A binder for Shewanella gluconokinase faces a mixed chemical problem: acidic and basic side chains, exposed backbone and hydrophobic groups lie close together, and each calls for a different partner. The starting point was a helical minibinder of 83 residues. All structures and effects on binding were computed, not measured, and may be mistaken.

Target sequence: MMNNNPQIIVVMGVSGSGKSTFATELATRLKAKLIDGDDLHPRVNINKMANGIALDDTDRAQWLIRINDAIYSLQHKHESAVIVCSALKQAYRQAIRQNNQSITVIYLAAEQALIEQRLLQRQGHFMKSSMIDSQFAALEPPHQEPLTVTVNANQNLAMMLKDALQQLSHQAS

Starting binder: MDRLEEIVRKFLAKGYTPEEVELFIDVAEFVIAENNFFTDDDRDDDYFSDMALNVLENWLKMDPEALRKIVRKQLEVLERRLR

Predicted structure:
Amino acid sequence: MMNNNPQIIVVMGVSGSGKSTFATELATRLKAKLIDGDDLHPRVNINKMANGIALDDTDRAQWLIRINDAIYSLQHKHESAVIVCSALKQAYRQAIRQNNQSITVIYLAAEQALIEQRLLQRQGHFMKSSMIDSQFAALEPPHQEPLTVTVNANQNLAMMLKDALQQLSHQAS
Amino acid sequence: MDRLEEIVRKFLAKGYTPEEVELFIDVAEFVIAENNFFTDDDRDDDYFSDMALNVLENWLKMDPEALRKIVRKQLEVLERRLR
């Protein structure tokens, strides 16, 4: 179904949109590596998070450089990967793309009401309403960005995967 | 006794007020959510709760003035996000 060229796919979206679950199954179907963007934080960021210190833009820039470098290495090795990263702002996506070969972005589009409904069904209710508001305020949808597909998160996983794979095959043609 | 109750008891035993401990919990939860909104969203609430409890346990080990300074700085971040 997909072409034989190695593919780098970034799965983005707000918290609760299903990024990790979707990316795991997509990577399996494409026989691609699965990379959690969290695993690429430099030690200083990991220590800050462990000590309850919020990351700033400088910290995130260092992390995005490591994601960019990982993609560079994968593309040089001709390996495919699905990378999980919320990547809510265009500048973050540009930093990931900069000086690399083509990257596809899959945006898991979720209405705020869907996210709120999903969180009400979770035990503990960790994510507060103000945090959901903050994510949507930060979100810059990638509608005009190259090699970007949008998948409606208001579907079950099987339908989301079918939708994504269909759109990816049309882009290759 | 659950893990949070034990942590709260230890903070109170060190002389922190209940109001301070409530603030520490809120700030720890905010920072965990802030740091993870951009990277991983599919883990359950137990994962996020455990991360916040780990932060609180690390804070419990700190000098009180150093901890209060850290918490004040994170409050400034929270206040900017709520504007």

Each round edited the running best and was compared with it. Edited residues are the binder's, and the residues they contact are the target's. Because edits came in threes, the explanations are inferences.

## Round 1: Helices 2 and 3

Aspartate went in place of Phe30, leucine in place of Glu34 and arginine in place of Ser49. Phe30 had grazed Met131, Glu34 had formed a salt bridge with Arg60, and Ser49 had brushed Phe126.

Predicted affinity rose, and the edits were kept. Asp30 packed against Met131 and paired with Lys128, while Leu34 and Arg49 made only light contact. An acid probably suited the lysine's neighborhood better than an underused ring.

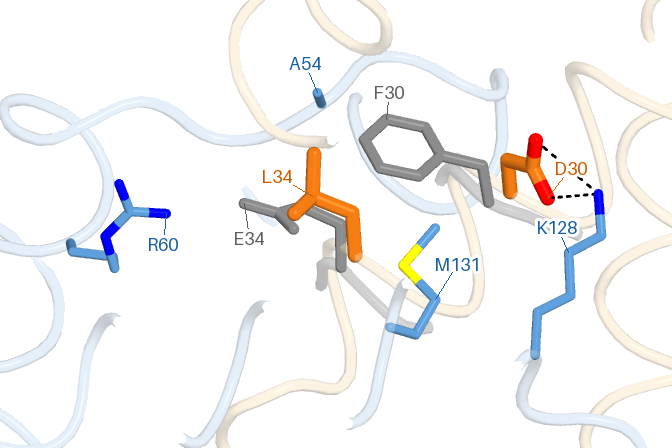
Aspartate in place of Phe30 and leucine in place of Glu34, near Arg60, Lys128 and Met131, with old side chains gray, new ones orange and target residues blue. Throughout, dashed lines are the polar contacts of just the one model drawn; some don't hold up in repeat predictions, and the text doesn't count them.

## Round 2: Around the target's Phe126

The edits were tryptophan in place of Phe48, aspartate in place of Arg49 and phenylalanine in place of Leu78. Phe48 had rested on Phe126; the others had lightly touched Phe126 and Met131, respectively.

Computed binding went down sharply. Trp48 moved to Met127, Asp49 hydrogen-bonded to nearby backbone, and Phe78 found no steady partner. The binder's Ile32 also lost Phe126, suggesting that the larger ring disturbed the packing there.

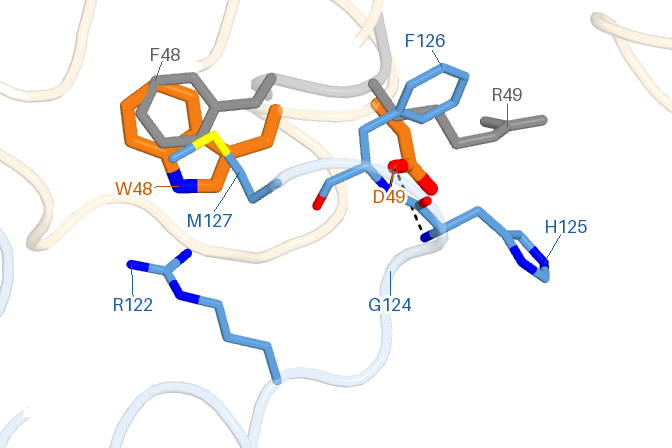
Tryptophan in place of Phe48 and aspartate in place of Arg49, beside Phe126 and Met127.

## Round 3: The loop and helix 3

This round put arginine in place of Asp40, valine in place of Asn58 and glutamine in place of Trp59. Asp40 had bonded to Ser20 but lay near the like-charged Asp36. The other two had bonded to the backbone of Ala50 and Asn51.

Predicted affinity held about level, and the running best stayed. Arg40 paired with Asp36 and Gln59 kept its bond, but Val58 only packed on Asn51. Gains and losses may have canceled.

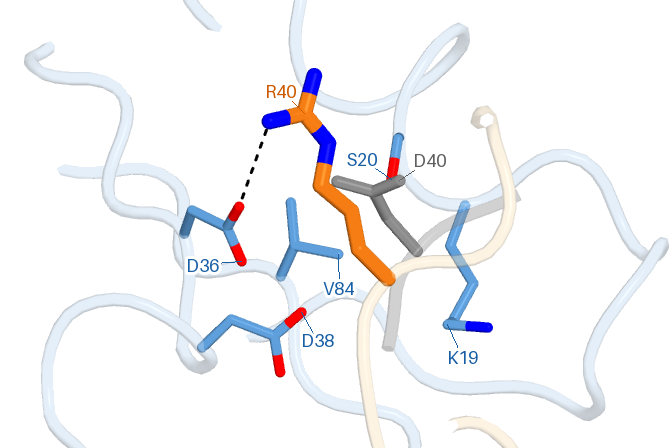
Arginine in place of Asp40, near Ser20 and Asp36.

## Round 4: Adding hydroxyl groups

Tyrosine went in place of Phe48, threonine in place of Val55 and serine in place of Leu82. The originals had packed on Phe126, on Ala50 and Gly52, and on Met131, respectively.

The result was a poorer predicted binder. Tyr48 retained Phe126 and Thr55 bonded to the Ala50 backbone, but Ser82 made no lasting contact. The binder's Asp30 and Ala33 also left Met131, so lost hydrophobic cover was a plausible cost.

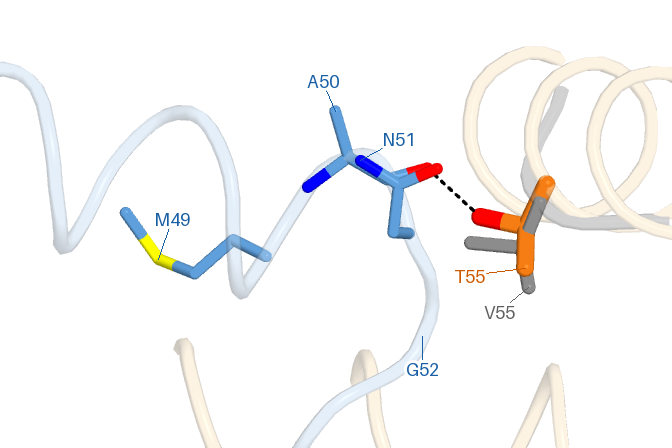
Threonine in place of Val55, beside Ala50 and Gly52.

## Round 5: The end of helix 2 and beyond

The edits were threonine in place of Asn35, tyrosine in place of Phe38 and asparagine in place of Asp42. Asn35 had bonded to the backbone of Ile53 and Leu55, Phe38 had nestled against Arg60, Trp63 and Tyr92, and Asp42 had bonded to Thr21.

Predicted binding was weaker. Thr35 merely packed on Leu55, and neither Tyr38 nor Asn42 held a contact. Though chemically modest, these edits apparently loosened several anchors together.

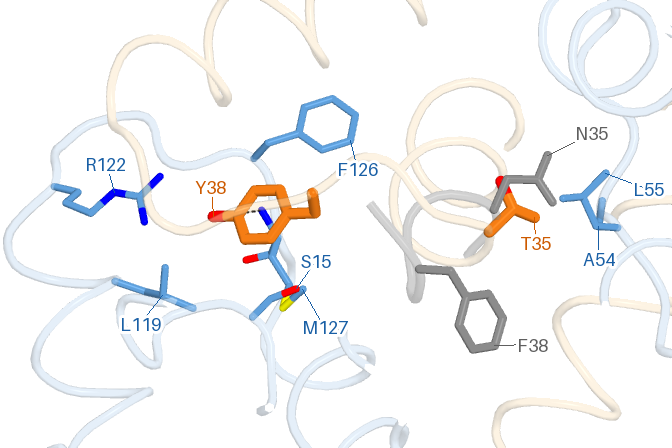
Tyrosine in place of Phe38 and threonine in place of Asn35, with Ala54, Leu55 and Phe126 drawn and the old binder laid onto the new pose.

## Round 6: Two loop acids and a ring

Glycine went in place of Asp40, serine in place of Asp41 and leucine in place of Phe48. Asp40 still lay near the target's Asp36, Asp41 had bonded to the backbone from Gly16 to Lys19, and Phe48 had touched Phe126.

Computed binding went up, making this the running best. Gly40's backbone bonded to Asp38, Ser41 bonded to Asp36, and Leu48 kept Phe126. Shedding negative charge probably let the loop settle against the target's two acids.

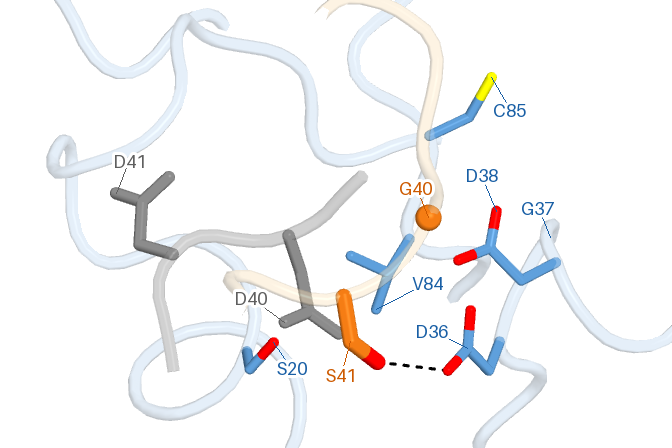
Glycine in place of Asp40 and serine in place of Asp41, beside the target's Asp36 and Asp38.

## Round 7: Along helix 2

This round tried arginine in place of Glu29, tyrosine in place of Phe37 and leucine in place of Phe38. Glu29 had touched Phe126; Phe37 had packed on Met131, Ser134 and Gln135; and Phe38 had met Arg60, Leu88 and Tyr92.

Predicted affinity fell. Arg29 brought positive charge near Lys128, Tyr37 shifted toward Leu88, and Leu38 packed only on Arg60. Repulsion and reduced packing could both have contributed.

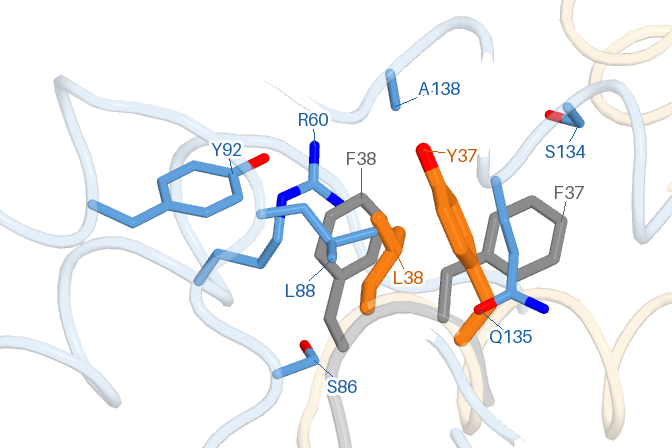
Tyrosine in place of Phe37 and leucine in place of Phe38, near Arg60, Leu88 and Gln135.

## Round 8: Positions 26, 34 and 37

Valine went in place of Asp26, lysine in place of Leu34 and methionine in place of Phe37. Asp26 had grazed Lys128, Leu34 had brushed Ala54 and Met131, and Phe37 had lain against Met131, Ser134 and Gln135.

This design was a poorer predicted binder. Val26 lost touch, Lys34 packed on Ala54, and Met37 gave up Met131. Removing an acid and adding a base may have been unfavorable near Lys128 and Arg60.

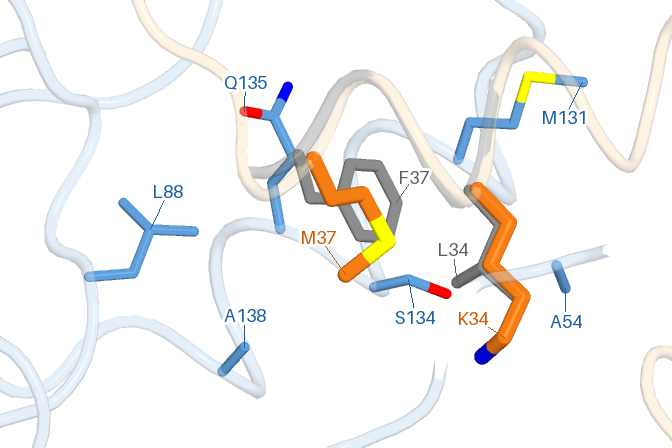
Methionine in place of Phe37 and lysine in place of Leu34, near Ala54, Met131 and Gln135.

## Round 9: Positions 38, 43 and 48

The edits were leucine in place of Phe38, lysine in place of Arg43 and isoleucine in place of Leu48. Phe38 had packed on Arg60, Leu88 and Tyr92, Arg43 had paired with Asp38, and Leu48 had touched Phe126.

Computed binding went down. Lys43 reached both Asp36 and Asp38, but Leu38 lost Leu88 and Tyr92, and Ile48 lost Phe126. The extra salt bridge seemingly could not repay the missing packing.

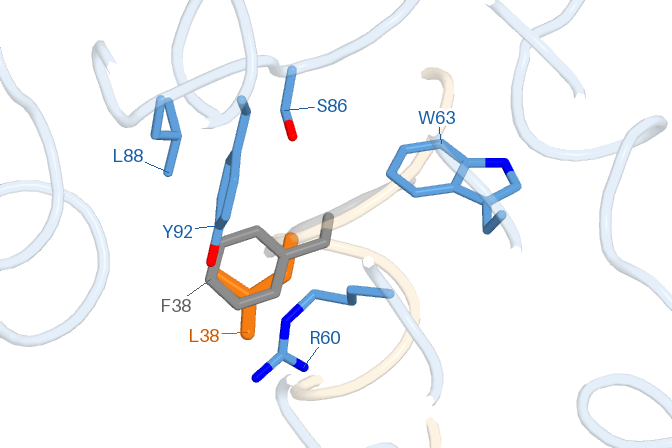
Leucine in place of Phe38, near Arg60, Leu88 and Tyr92.

## Round 10: Helix 2 into the loop

Glutamate went in place of Asp26, alanine in place of Phe37 and asparagine in place of Thr39. Asp26 had scarcely reached Lys128, Phe37 had packed around Gln135, and Thr39 had touched Asp38. The backbones of the last two had bonded to Ser86.

Predicted binding was stronger, and the edits were carried forward. The longer Glu26 formed a salt bridge with Lys128, and Asn39 added a hydrogen bond to His41. Both Ser86 links survived, suggesting that position 37 served largely through its backbone.

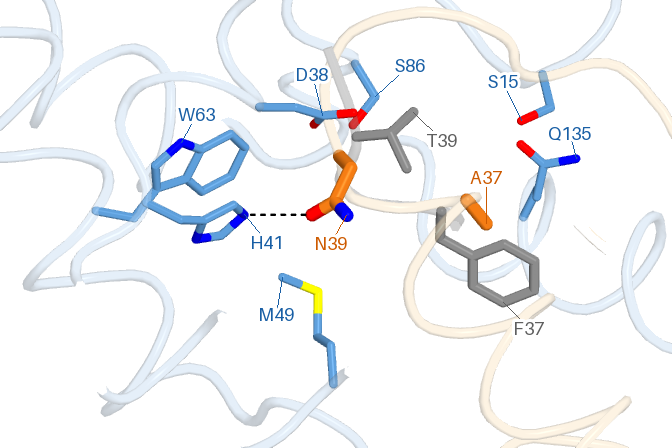
Asparagine in place of Thr39 and alanine in place of Phe37, near His41, Ser86 and Gln135.

## Round 11: Positions 33, 38 and 82

This round put isoleucine in place of Ala33, glutamine in place of Phe38 and isoleucine in place of Leu82. Ala33 and Leu82 had touched Met131, Ala33 also meeting Phe126. Phe38 now sat among Arg60, Leu88, Tyr92 and Ala138.

Predicted affinity fell. Ile33 added Met127 and Ile82 kept Met131, but Gln38 retained only Arg60. A polar amide was probably a poor match for this largely hydrophobic pocket.

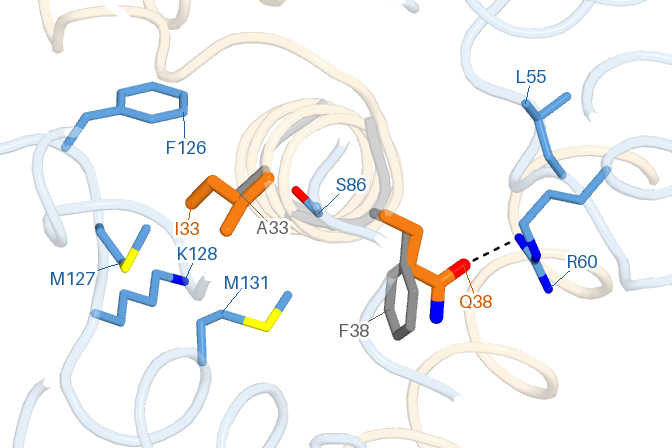
Glutamine in place of Phe38 and isoleucine in place of Ala33, near Arg60, Met127 and Met131.

## Round 12: Helices 2 and 4

Methionine went in place of Phe38, threonine in place of Gln74 and glutamate in place of Arg81. Phe38 had occupied its pocket, Gln74 had packed on Ile53 and bonded to Ala54, and Arg81 had bonded to Ser134 while lying near the like-charged Arg60.

Predicted binding was far weaker. Met38 touched only Ala138, Thr74 bonded to Gly52 instead, and the binder's Asn39 lost a backbone bond with Ser86. These disruptions probably outweighed any relief of repulsion by Glu81.

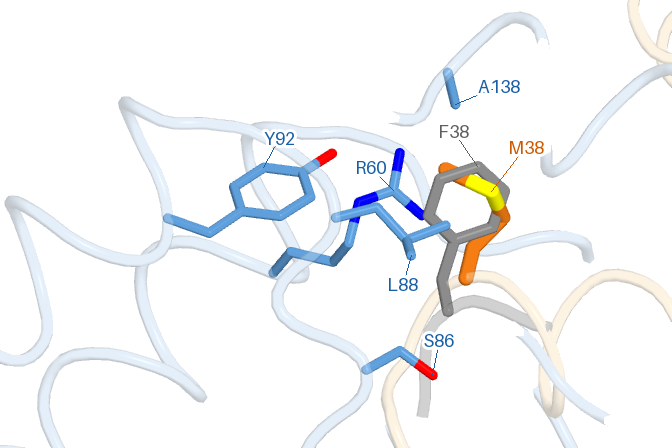
Methionine in place of Phe38, near Arg60, Tyr92 and Ala138.

## Round 13: Positions 29, 36 and 48

The edits were glutamine in place of Glu29, valine in place of Asn36 and alanine in place of Leu48. Glu29 and Leu48 had packed on Phe126, and Asn36 had skimmed Ser15 and Met127.

Computed binding went down. The edited positions kept similar contacts, which explained little, though the binder's Ile32 lost Phe126. That ring may have been less well covered.

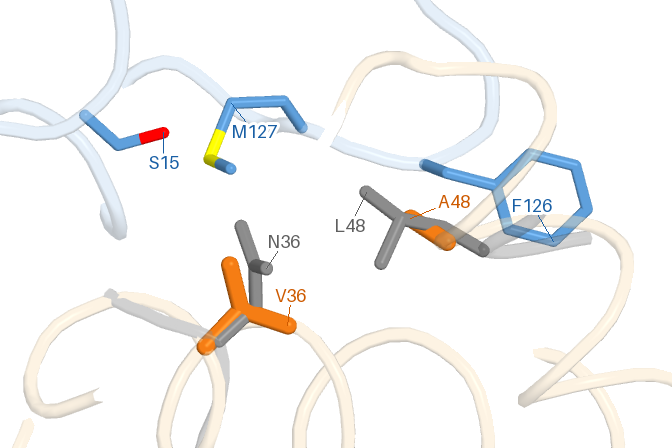
Valine in place of Asn36 and alanine in place of Leu48, near Ser15 and Phe126.

## Round 14: Positions 38, 40 and 49

Leucine went in place of Phe38, methionine in place of Gly40 and glutamine in place of Arg49. Phe38 had filled its pocket, Gly40 had bonded to Asp38, and Arg49 had bonded to Gly124 and packed on Phe126.

Predicted affinity was essentially unchanged, and the edits were not kept. Leu38 and Gln49 made only glancing contacts, but Met40's backbone bonded to Ser86 and the binder's Asn39 gained Leu55 and Arg60. The rearranged loop may have compensated for the missing ring.

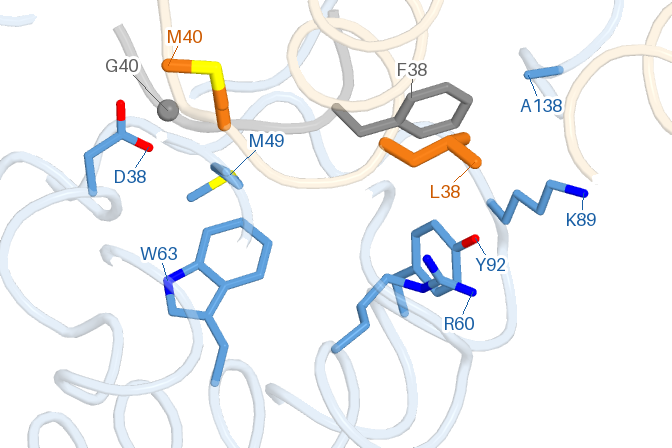
Leucine in place of Phe38 and methionine in place of Gly40, near Asp38, Arg60 and Tyr92.

## Round 15: Positions 31, 39 and 81

This round tried threonine in place of Val31, methionine in place of Asn39 and glutamate in place of Arg81. Val31 had lain along Gly52 to Ala54, Asn39 had bonded to His41 and Ser86, and Arg81 had sat near Arg60.

The variant was a poorer predicted binder. Thr31 kept its neighbors and Glu81 again removed the like-charge pairing, while Met39 traded the His41 bond for packing on Met49. That lost bond may have mattered, as may the binder's Ala37 releasing Ser86.

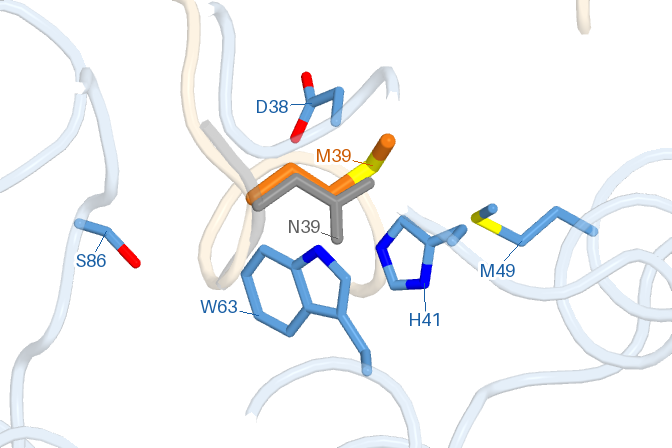
Methionine in place of Asn39, near His41, Met49 and Ser86.

## Round 16: Positions 41, 48 and 58

Tyrosine went in place of Ser41, methionine in place of Leu48 and leucine in place of Asn58. Ser41 had bonded to Asp36, Leu48 had touched Phe126, and Asn58 had bonded to the Ala50 backbone.

Predicted affinity fell. Met48 kept Phe126, but Tyr41 switched to Asp38 and Leu58 lost the hydrogen bond. The bulky tyrosine may have displaced the loop, since the binder's Ala37 also let go of Ser86.

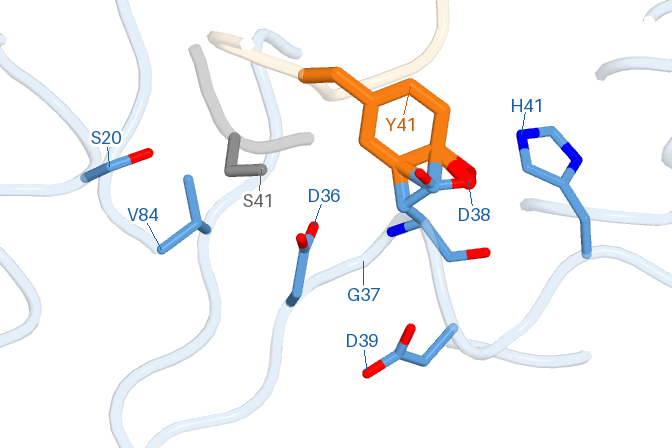
Tyrosine in place of Ser41, near the target's Asp36 and Asp38.

## Round 17: Along helix 3

The edits were glutamine in place of Asp45, tryptophan in place of Leu48 and methionine in place of Asn58. Asp45 had paired with Arg122 and bonded to the Phe126 backbone, Leu48 had packed on Phe126, and Asn58 had bonded to Ala50.

Computed binding went down steeply. Gln45 and Met58 barely met the target, and although Trp48 touched Phe126, the binder's Arg49 lost it. A broken salt bridge and crowding by tryptophan were plausible causes.

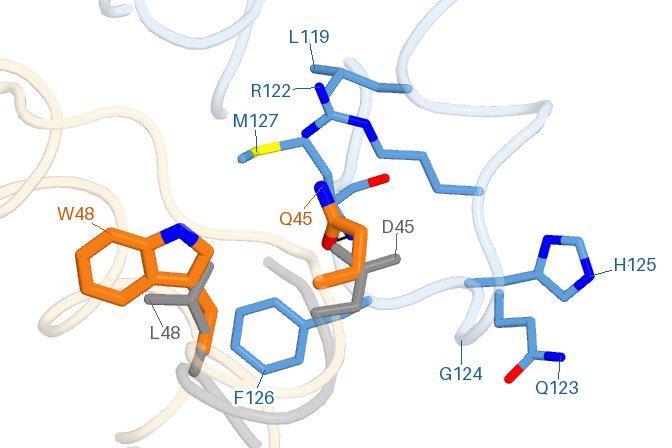
Glutamine in place of Asp45 and tryptophan in place of Leu48, near Arg122 and Phe126.

## The resulting design

The best design came from round 10 and combined the edits of rounds 1, 6 and 10. It was a far better predicted binder than the start, with a confidently modelled interface.

Final binder: MDRLEEIVRKFLAKGYTPEEVELFIEVAEDVIALNNAFNGSDRDDDYLRDMALNVLENWLKMDPEALRKIVRKQLEVLERRLR

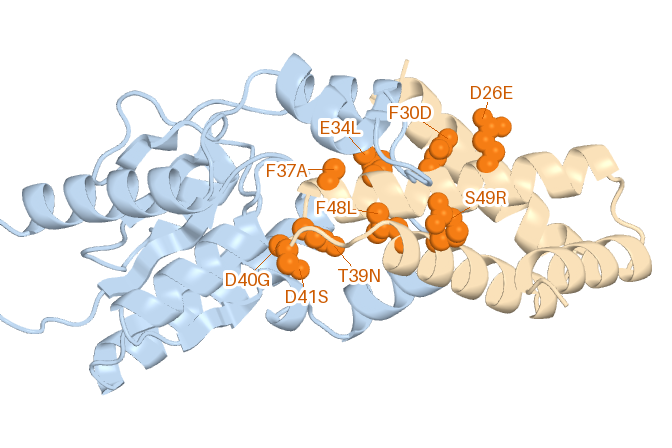
The whole final complex, with the target pale blue, the binder pale orange and side chains that differ from the start as orange spheres.

## What the predictions favor

The predictions favored hydrophobic cover for the target's Phe126 and Met131, supplied by the binder's Ile32, Ala33, Leu34, Leu48 and Leu82. Phenylalanine at binder position 38 best filled the pocket beside the target's Leu88 and Tyr92, although leucine was tolerated once alongside other edits.

The favored charges were acids at binder positions 26 and 30 for the target's Lys128, an acid at 45 for its Arg122, and a base at 43 for its Asp36 and Asp38. Small, neutral residues at binder positions 40 and 41 suited that acidic patch. The binder's Asn35, Asn58 and Gln74 bonded to exposed target backbone, Asn39 reached the target's His41, and the binder's backbone at 37 to 39 held the target's Ser86.

Although no edit was tested alone, the predictions argued against tryptophan at binder position 48, polar side chains at 38, added positive charge near the target's Lys128, and removal of the acid at binder position 45.